Biochemist: The target is a cupin domain-containing protein from Bacilli: MKKISTANHLGEKNKHVEKVLSLANADVVNIQLKAGEEIPEHDSKRDVVIVIRQGEVKFTVEGNEVHLREGDFLQLNPVEKHSLTAISEIDIVVFQIVAGE

The starting antibody Fv, numbered sequentially along each chain, is: VH: EVQLQQSGAELVRPGALVKLSCKASGFTVTNRAIHWVKQRPEQGLELIGWIDLQKGKTIYDPKFQDKASITADTSSNTAYLQLSSLTSEDTAVYYCARKLGTAFAYWGQGTTLTVSS VL: DIKMTQSPSSMSASLGESVTITCKASRDVEIFVSWYQQKPWKSPKTLIYYADDLEDGVPSRFSGSGSGQDYSLTISSLESDDTATYYCLQSITKLSTFGSGTKLELK

The predicted pose of the binder on its target:
Amino acid sequence: MKKISTANHLGEKNKHVEKVLSLANADVVNIQLKAGEEIPEHDSKRDVVIVIRQGEVKFTVEGNEVHLREGDFLQLNPVEKHSLTAISEIDIVVFQIVAGE
Amino acid sequence: EVQLQQSGAELVRPGALVKLSCKASGFTVTNRAIHWVKQRPEQGLELIGWIDLQKGKTIYDPKFQDKASITADTSSNTAYLQLSSLTSEDTAVYYCARKLGTAFAYWGQGTTLTVSS
Amino acid sequence: DIKMTQSPSSMSASLGESVTITCKASRDVEIFVSWYQQKPWKSPKTLIYYADDLEDGVPSRFSGSGSGQDYSLTISSLESDDTATYYCLQSITKLSTFGSGTKLELK
């Protein structure tokens, strides 16, 4: 058993990205952004599940914009390219899961 | 299969203009950005810039902004790097590349440009 | 604007040894670091992405680590095929920046 707590780092930096847990078949990443900050477009070989813990964020997925707020989930298929821009200060958790066979 | 096939070696004189090509297969240049990377003899890798037709953006490293012009032609699925006012400093291998995730997973074979009088 | 300071610039090592190459960013790059191997006359090849994720088909003797501004590539159990130049790359901004490279030669 392992408890992981994440501190807010936005008092000292504009973007915070940290792998907070690595499992054999998944990584868990915490992303914190000040309003207006972004993560550039990228894709993944893994299934991606995103949970919005705080704030509002705009994702662009394969050219389509989707707005998410606290409590929303976003699922991304492998190789779907995506970027995100914080509308407000945000905290999100990203699960990157090895795609099933 | 994703592939990037670059045009052949070029030998040009100072002051000239050259246009290098990078033909994509396994994806379209409208769906993924194409990056251009310079490598001088015995030197490291430098990003010149990239083009993303879906976002309508072409982005340049400031040191190449007056040297390079990056374009693409959707009908031939080809990206281009045009270099102007050539000097010996432009002698290099030029690569096109595409990212998977945040890393350059796909590279062209490189085009050698020699600027000689 | 982000400078990637890579060290050493060159090194020699013996078969079977381990070596570590470091890359220091001028600002936090928050795990958006990848590592490349380039052999003479060849295009670069991805080894590591997201600081420590191994690219498919790359031997497990390659490993990456780091956070914030400080990243490293470790090659254990060196083989003659590892003679190459290695580069780091930051990708947290729209203009990715390469490190200056590390030339590795096997004795």
């Amino acid at each position: 058993m392992k408890k992981i707590s994440t501190a807010n780092h936005l008092g000292e930096k504009n973007k915070h990205v940290e792998k907070v847990l690595s499992l054999a078949n998944a990584d868990v990443v915490n992303i914190q952004l000040k309003a207006g900050e972004e993560i550039p477009e990228h894709d993944s070989k893994r299934d991606v599940v995103i949970v919005i813990r705080q704030g509002e964020v705009k994702f662009t997925v394969e050219g389509n914009e989707v707005h998410l707020r606290e409590g929303d989930f976003l699922q991304l298929n492998p190789v779907e390219k995506h970027s995100l821009t914080a509308i407000s200060e945000i905290d999100i958790v990203v699960f990157q899961i090895v795609a099933g066979e | 299969e994703v592939q990037l096939q670059q045009s052949g070696a070029e030998l040009v004189r100072p002051g000239a203009l050259v246009k290098l090509s990078c033909k994509a297969s396994g994806f379209t240049v409208t769906n993924r950005a194409i990056h251009w990377v310079k490598q001088r003899p015995e030197q490291g890798l430098e990003l010149i810039g990239w083009i993303d037709l879906q976002k309508g953006k072409t982005i340049y490293d400031p040191k190449f902004q007056d040297k390079a012009s990056i374009t693409a032609d959707t009908s031939s699925n080809t990206a281009y790097l045009q270099l102007s006012s050539l000097t010996s400093e432009d002698t290099a291998v030029y690569y096109c590349a595409r990212k998977l995730g945040t890393a350059f997973a796909y590279w062209g074979q490189g085009t050698t440009l020699t600027v000689s009088s | 604007d982000i400078k990637m300071t890579q060290s050493p610039s060159s090194m020699s090592a013996s078969l079977g040894e381990s070596v570590t190459i470091t890359c220091k960013a001028s600002r936090d790059v928050e795990i958006f670091v990848s590592w490349y191997q380039q052999k003479p006359w060849k295009s670069p090849k991805t080894l590591i992405y997201y600081a420590d994720d191994l690219e498919d088909g790359v031997p497990s003797r390659f490993s990456g680590s780091g956070s914030g501004q400080d990243y490293s590539l470790t090659i254990s159990s060196l083989e003659s095929d590892d003679t190459a130049t290695y580069y780091c790359l930051q990708s947290i901004t729209k203009l990715s920046t390469f490190g200056s490279g590390t030339k590795l030669e096997l004795k």

Structural biologist: All structures and effects here come from comparing computed models of the interface, not from measurement.

Biochemist: Tell me if VH L100I/VL D56R compromises binding.

Structural biologist: Yes, predicted binding is severely compromised. In the starting design, VH L100 in CDR-H3 rests against target K45, which VL D56 in CDR-L2 just grazes. The variant cannot be placed reliably on the target. An arginine near that lysine may be repelled, or isoleucine may fit poorly, but the trial doesn't separate the two.

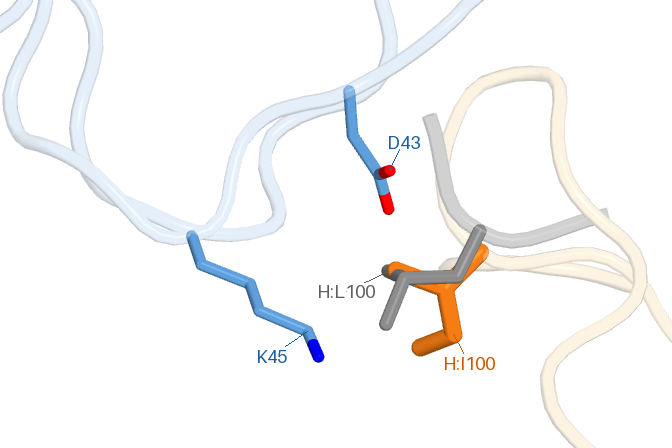
VH L100I near target D43 and K45, with the old side chain gray, the new one orange and target residues blue. These views use one predicted model apiece and draw its polar contacts as dashes; the discussion ignores those that don't recur across predictions.

Biochemist: Is the interaction likely to be reinforced by VH G101F/VL E30F?

Structural biologist: No, it is predicted to be badly undermined. VH G101 makes a backbone hydrogen bond to target D43. VL E30, in CDR-L1, forms a salt bridge with target K13 and both touches V17 and hydrogen-bonds to its backbone. With two phenylalanines, no convincing complex emerges, perhaps because of their bulk.

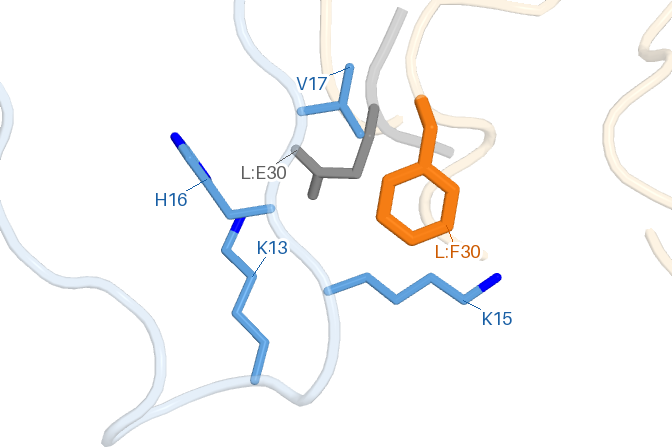
VL E30F beside target K13, K15, H16 and V17.

Biochemist: What's the effect of VH G101A/VL E30D on binding?

Structural biologist: Neutral, by prediction. Both conservative swaps keep their contacts: alanine offers the same backbone, and aspartate the same charge. Elsewhere, a little packing is gained while polar links to target K81 and E38 go. The starting design remains the incumbent.

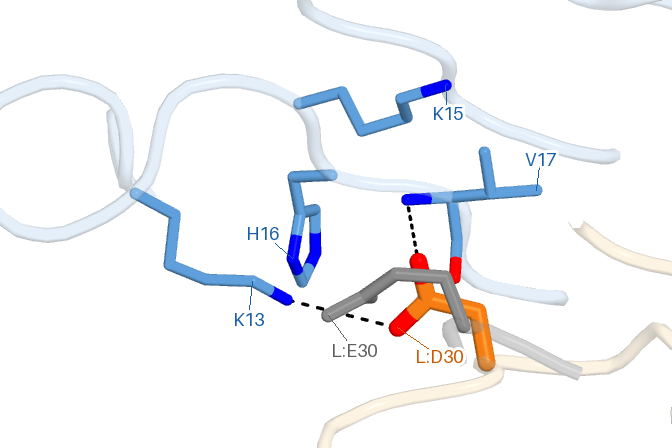
VL E30D with target K13, K15, H16 and V17.

Biochemist: Tell me whether the VL E30L/S91T variant gains or loses affinity.

Structural biologist: It gains predicted affinity and becomes the incumbent. VL L30 gives up the glutamate's polar bonds to lie against target K15 and V17, where a lysine's hydrocarbon stem and a valine plausibly suit leucine. In CDR-L3, VL S91 brushes target P40, whereas threonine has no lasting contact. VL F32 also picks up target H42, and VL Y50 bonds to the backbone of target D43. Neither swap can take sole credit.

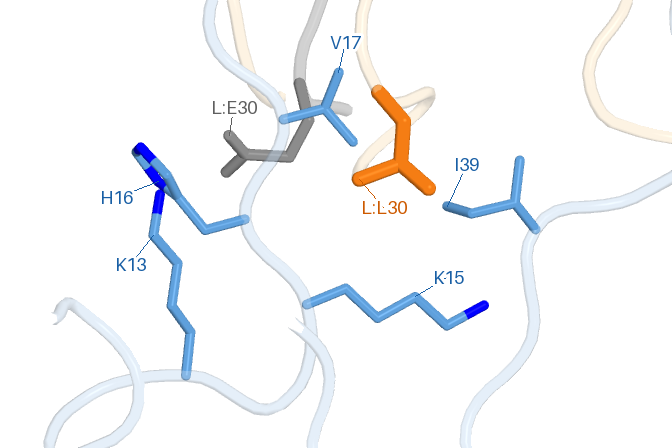
VL E30L among target K13, K15, H16, V17 and I39.

Biochemist: Does VL L30Q/D53W sacrifice binding strength?

Structural biologist: Yes, a great deal in the prediction, which finds no dependable binding arrangement. Glutamine puts a polar group where leucine meets target K15 and V17. Tryptophan removes the salt bridge from VL D53, in CDR-L2, to target K19, though it also removes an acid near target D27. Either swap could be responsible.

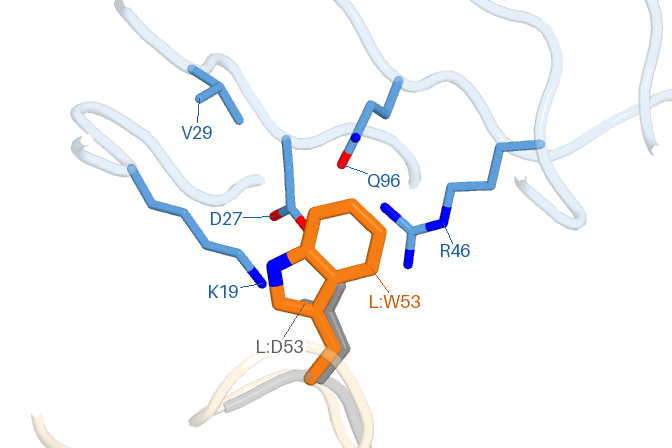
VL D53W, laid onto the earlier design's pose, near target K19, D27, V29, R46 and Q96.

Biochemist: Tell me if VH G101Q compromises binding.

Structural biologist: It doesn't; it strengthens predicted binding and joins the incumbent. The backbone hydrogen bond to target D43 survives, while glutamine settles against target S44 and K45 and hydrogen-bonds to the K45 backbone. Since this swap comes alone, the likely explanation is that a long, flexible side chain with an amide tip reaches surface that glycine leaves unused.

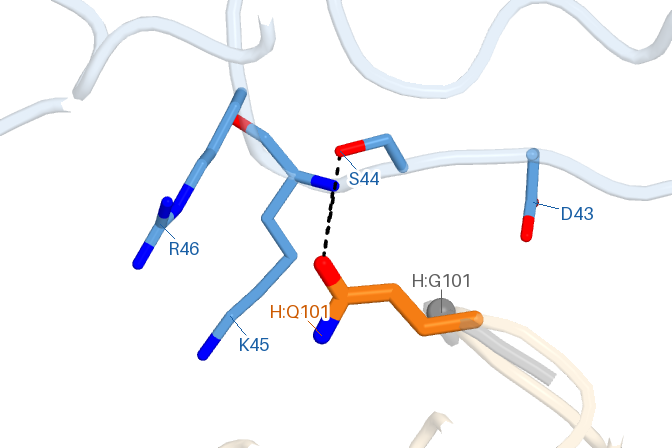
VH G101Q alongside target D43, S44, K45 and R46.

Biochemist: Is the interaction likely to be reinforced by VH L100V/VL D52G?

Structural biologist: No, expect it to be greatly undermined. Valine still touches target K45, as leucine does. VL D52 in CDR-L2, however, both leans on target K19 and pairs with its charge, and glycine does neither. That loss looks the likelier cause, although the valine may contribute.

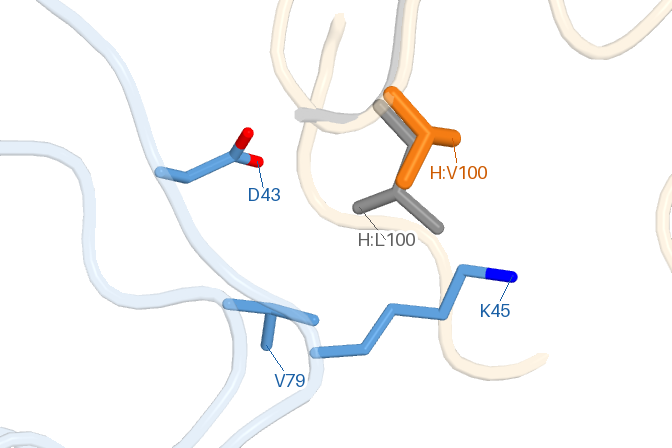
VH L100V near target D43, K45 and V79.

Biochemist: What's the effect of VH Q101Y/VL Y50K?

Structural biologist: Negative, and strongly so in the models. Tyrosine at VH 101 covers target D43 through K45 but lacks glutamine's bond to the K45 backbone. Lysine at VL 50, in CDR-L2, keeps the bond to target D43 but loses the ring's packing against H42. VH L100 also parts from target K45, and VL D53 from K19. Added positive charge may be unwelcome near those lysines.

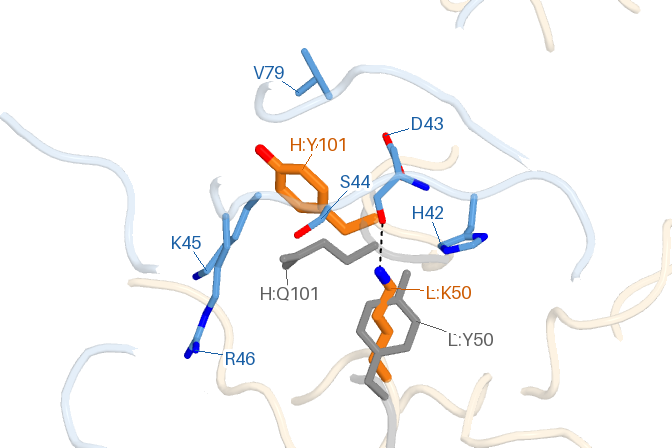
VH Q101Y/VL Y50K with target H42 through R46 and V79.

Biochemist: Does the VH K57E variant gain or lose affinity?

Structural biologist: Neither; predicted affinity is about the same, and the swap isn't kept. This CDR-H2 position makes no persistent contact as either lysine or glutamate, which probably explains why even a charge reversal matters so little.

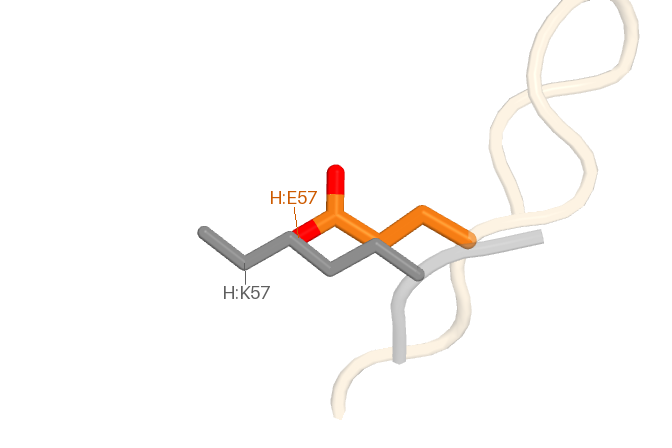
VH K57E, with no target residue close enough to draw.

Biochemist: Does VL L30M/I92Y sacrifice binding strength?

Structural biologist: Yes, modelled strength drops. Methionine keeps target K15 and V17 and adds I39. Tyrosine, in CDR-L3, retains isoleucine's contact with target P40 and adds a hydrogen bond to K15. Against that, VL D52 loses its packing with target K19. The contacts don't readily explain the drop, and they show that touching more of the target need not help.

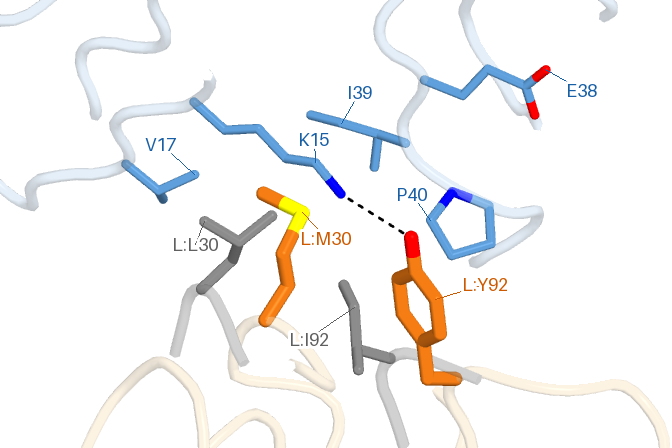
VL L30M/I92Y beside target K15, V17, E38, I39 and P40.

Biochemist: Tell me if VH N31D compromises binding.

Structural biologist: No, predicted binding is intact, though no better, so the incumbent stays. In CDR-H1, the asparagine only skims target K81, while aspartate forms a salt bridge with it. The cost of stripping water from both charges may cancel their attraction.

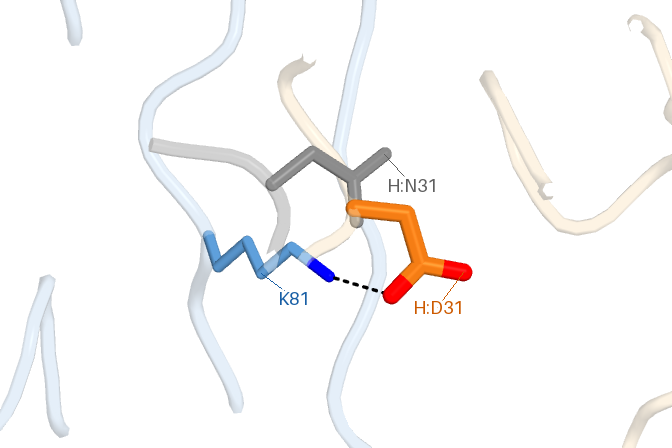
VH N31D next to target K81.

Biochemist: Is the interaction likely to be reinforced by VL L30G?

Structural biologist: No, the prediction has it undermined. Glycine hardly reaches target V17 and leaves K15 altogether. VL F32 and I92 also lose their packing against target H42 and P40, despite new polar contacts from VH. This single swap suggests that the leucine both supplies a nonpolar contact and helps seat its neighbours.

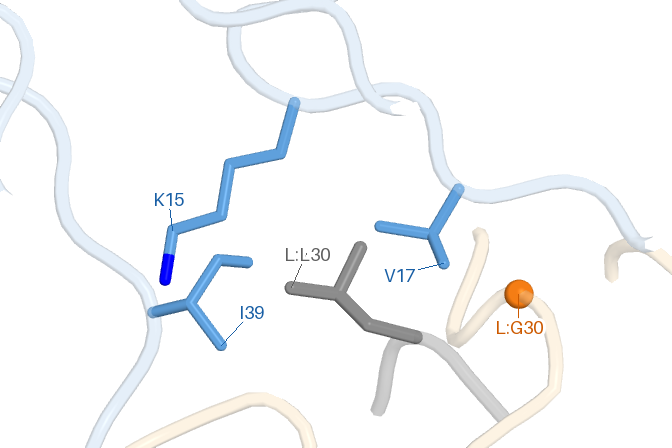
VL L30G near target K15, V17 and I39.

Biochemist: What's the effect of VL I92T?

Structural biologist: Negative, as computed. Isoleucine sits against target P40, while the smaller, more polar threonine makes only glancing contact. The proline's nonpolar ring seems to need a hydrophobic partner with enough reach.

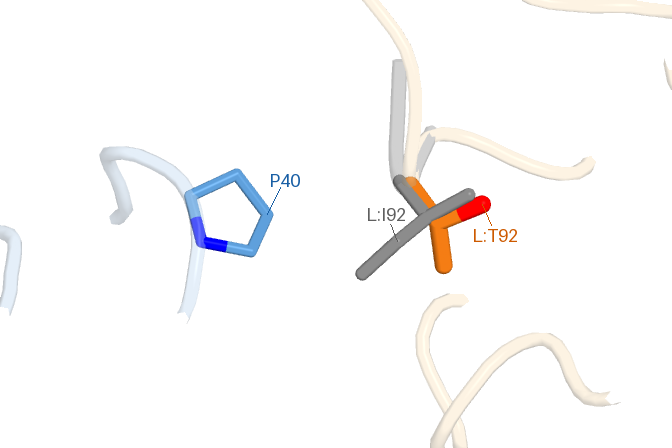
VL I92T beside target P40.

Biochemist: Tell me whether VH L100T/VL Y50F gains or loses affinity.

Structural biologist: It is expected to lose affinity. Threonine gives up leucine's contact with target K45 and merely brushes D43. Phenylalanine still meets target H42, and its backbone bonds to K19, but without the hydroxyl it loses the hydrogen bond to the D43 backbone. Either loss could account for the result.

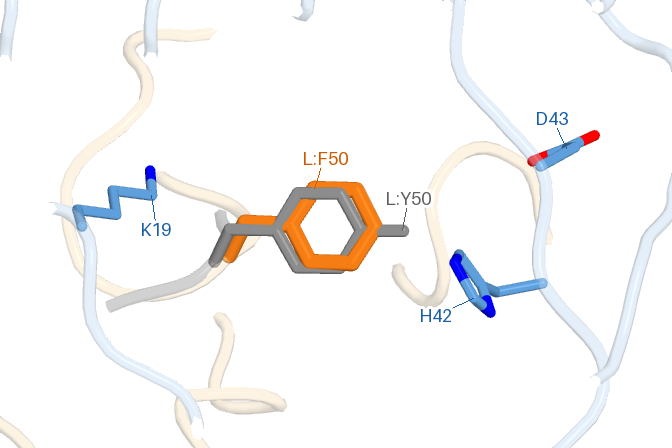
VL Y50F with target K19, H42 and D43.

Biochemist: Does VH L100G/VL D53W sacrifice binding strength?

Structural biologist: Yes, predicted strength falls sharply. No trustworthy complex is found, so I can only reason from what is removed: the leucine lying along target K45 and an acid paired with target K19. Glycine may also loosen CDR-H3, and tryptophan may be hard to accommodate.

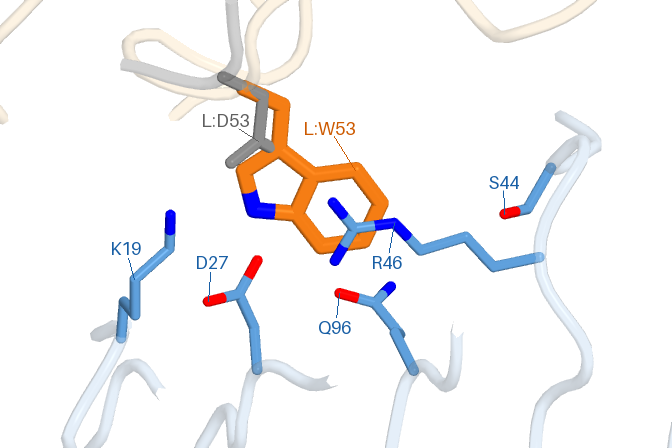
VL D53W near target K19, D27, S44, R46 and Q96.

Biochemist: Tell me if VL D28M/D52S compromises binding.

Structural biologist: Yes, heavily in the prediction, with the antibody's placement left uncertain. In the incumbent, VL D28 in CDR-L1 only grazes target K13 and K15, whereas VL D52 has a salt bridge to K19. Serine cannot replace that charge. Together with the earlier glycine trial, this points to VL D52, though neither trial isolates it.

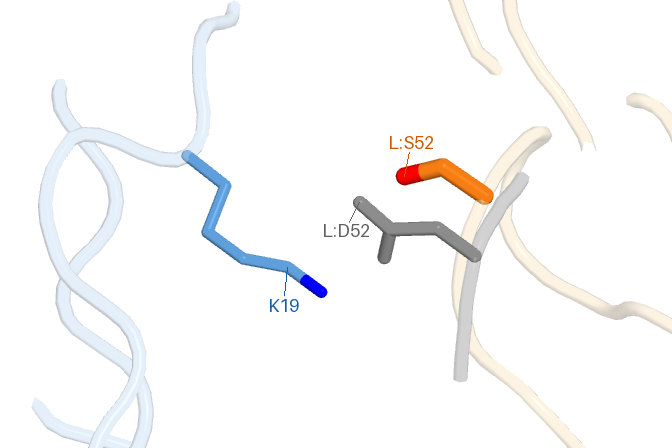
VL D52S next to target K19.

Biochemist: Is the interaction likely to be reinforced by VH T58I/T102A?

Structural biologist: Yes, it is predicted to be greatly reinforced, and both swaps are kept. VH 58, in CDR-H2, has no stable target contact before or after. In CDR-H3, VH T102 rests on target H42, while alanine just skims D43. VH N31 and R32 regain hydrogen bonds to target K81 and V79, although VH D52 nears the like-charged target E41. A smaller residue might let VH settle differently, but the contacts don't explain so large a gain or show which swap produces it.

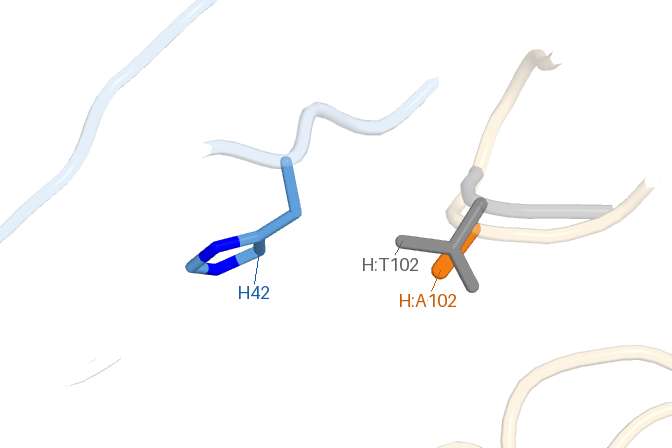
VH T102A beside target H42.

Biochemist: Which design comes out best overall?

Structural biologist: That one, carrying VH T58I/G101Q/T102A and VL E30L/S91T. It is predicted to bind far better than the start, with a confidently modelled interface. Its sequence is: VH: EVQLQQSGAELVRPGALVKLSCKASGFTVTNRAIHWVKQRPEQGLELIGWIDLQKGKIIYDPKFQDKASITADTSSNTAYLQLSSLTSEDTAVYYCARKLQAAFAYWGQGTTLTVSS VL: DIKMTQSPSSMSASLGESVTITCKASRDVLIFVSWYQQKPWKSPKTLIYYADDLEDGVPSRFSGSGSGQDYSLTISSLESDDTATYYCLQTITKLSTFGSGTKLELK

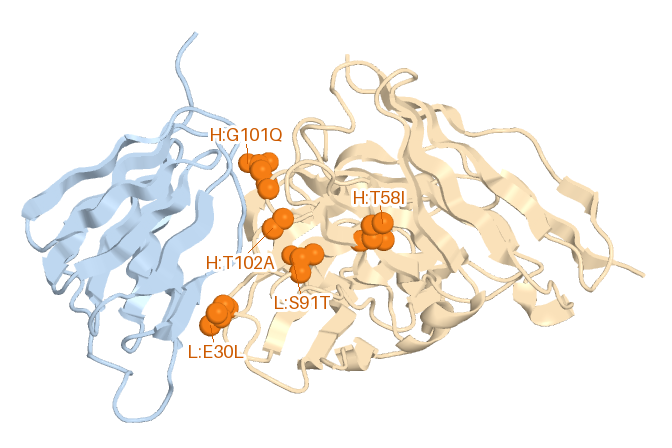
The whole final complex, with the target pale blue, the binder pale orange and side chains that differ from the start as orange spheres.

Biochemist: So what does this target want from a binder?

Structural biologist: The predictions favor hydrophobic side chains of moderate size at VL 30 and 92: leucine against target K15 and V17, and isoleucine against P40. They also favor glutamine at VH 101, packing and hydrogen-bonding along the target's D43 to K45 loop. Single swaps support all three.

Paired swaps suggest keeping acids at VL 52 and 53 for target K19, tyrosine at VL 50 for the target D43 backbone, and leucine at VH 100 for target K45. VH I58 and A102 are favored together.

The predictions argue against shrinking the hydrophobic contacts, removing the acids around target K19, or introducing large aromatics at these interface positions, though the last two appear only in paired swaps. An extra salt bridge to target K81, or a charge reversal away from the interface, offers little expected gain.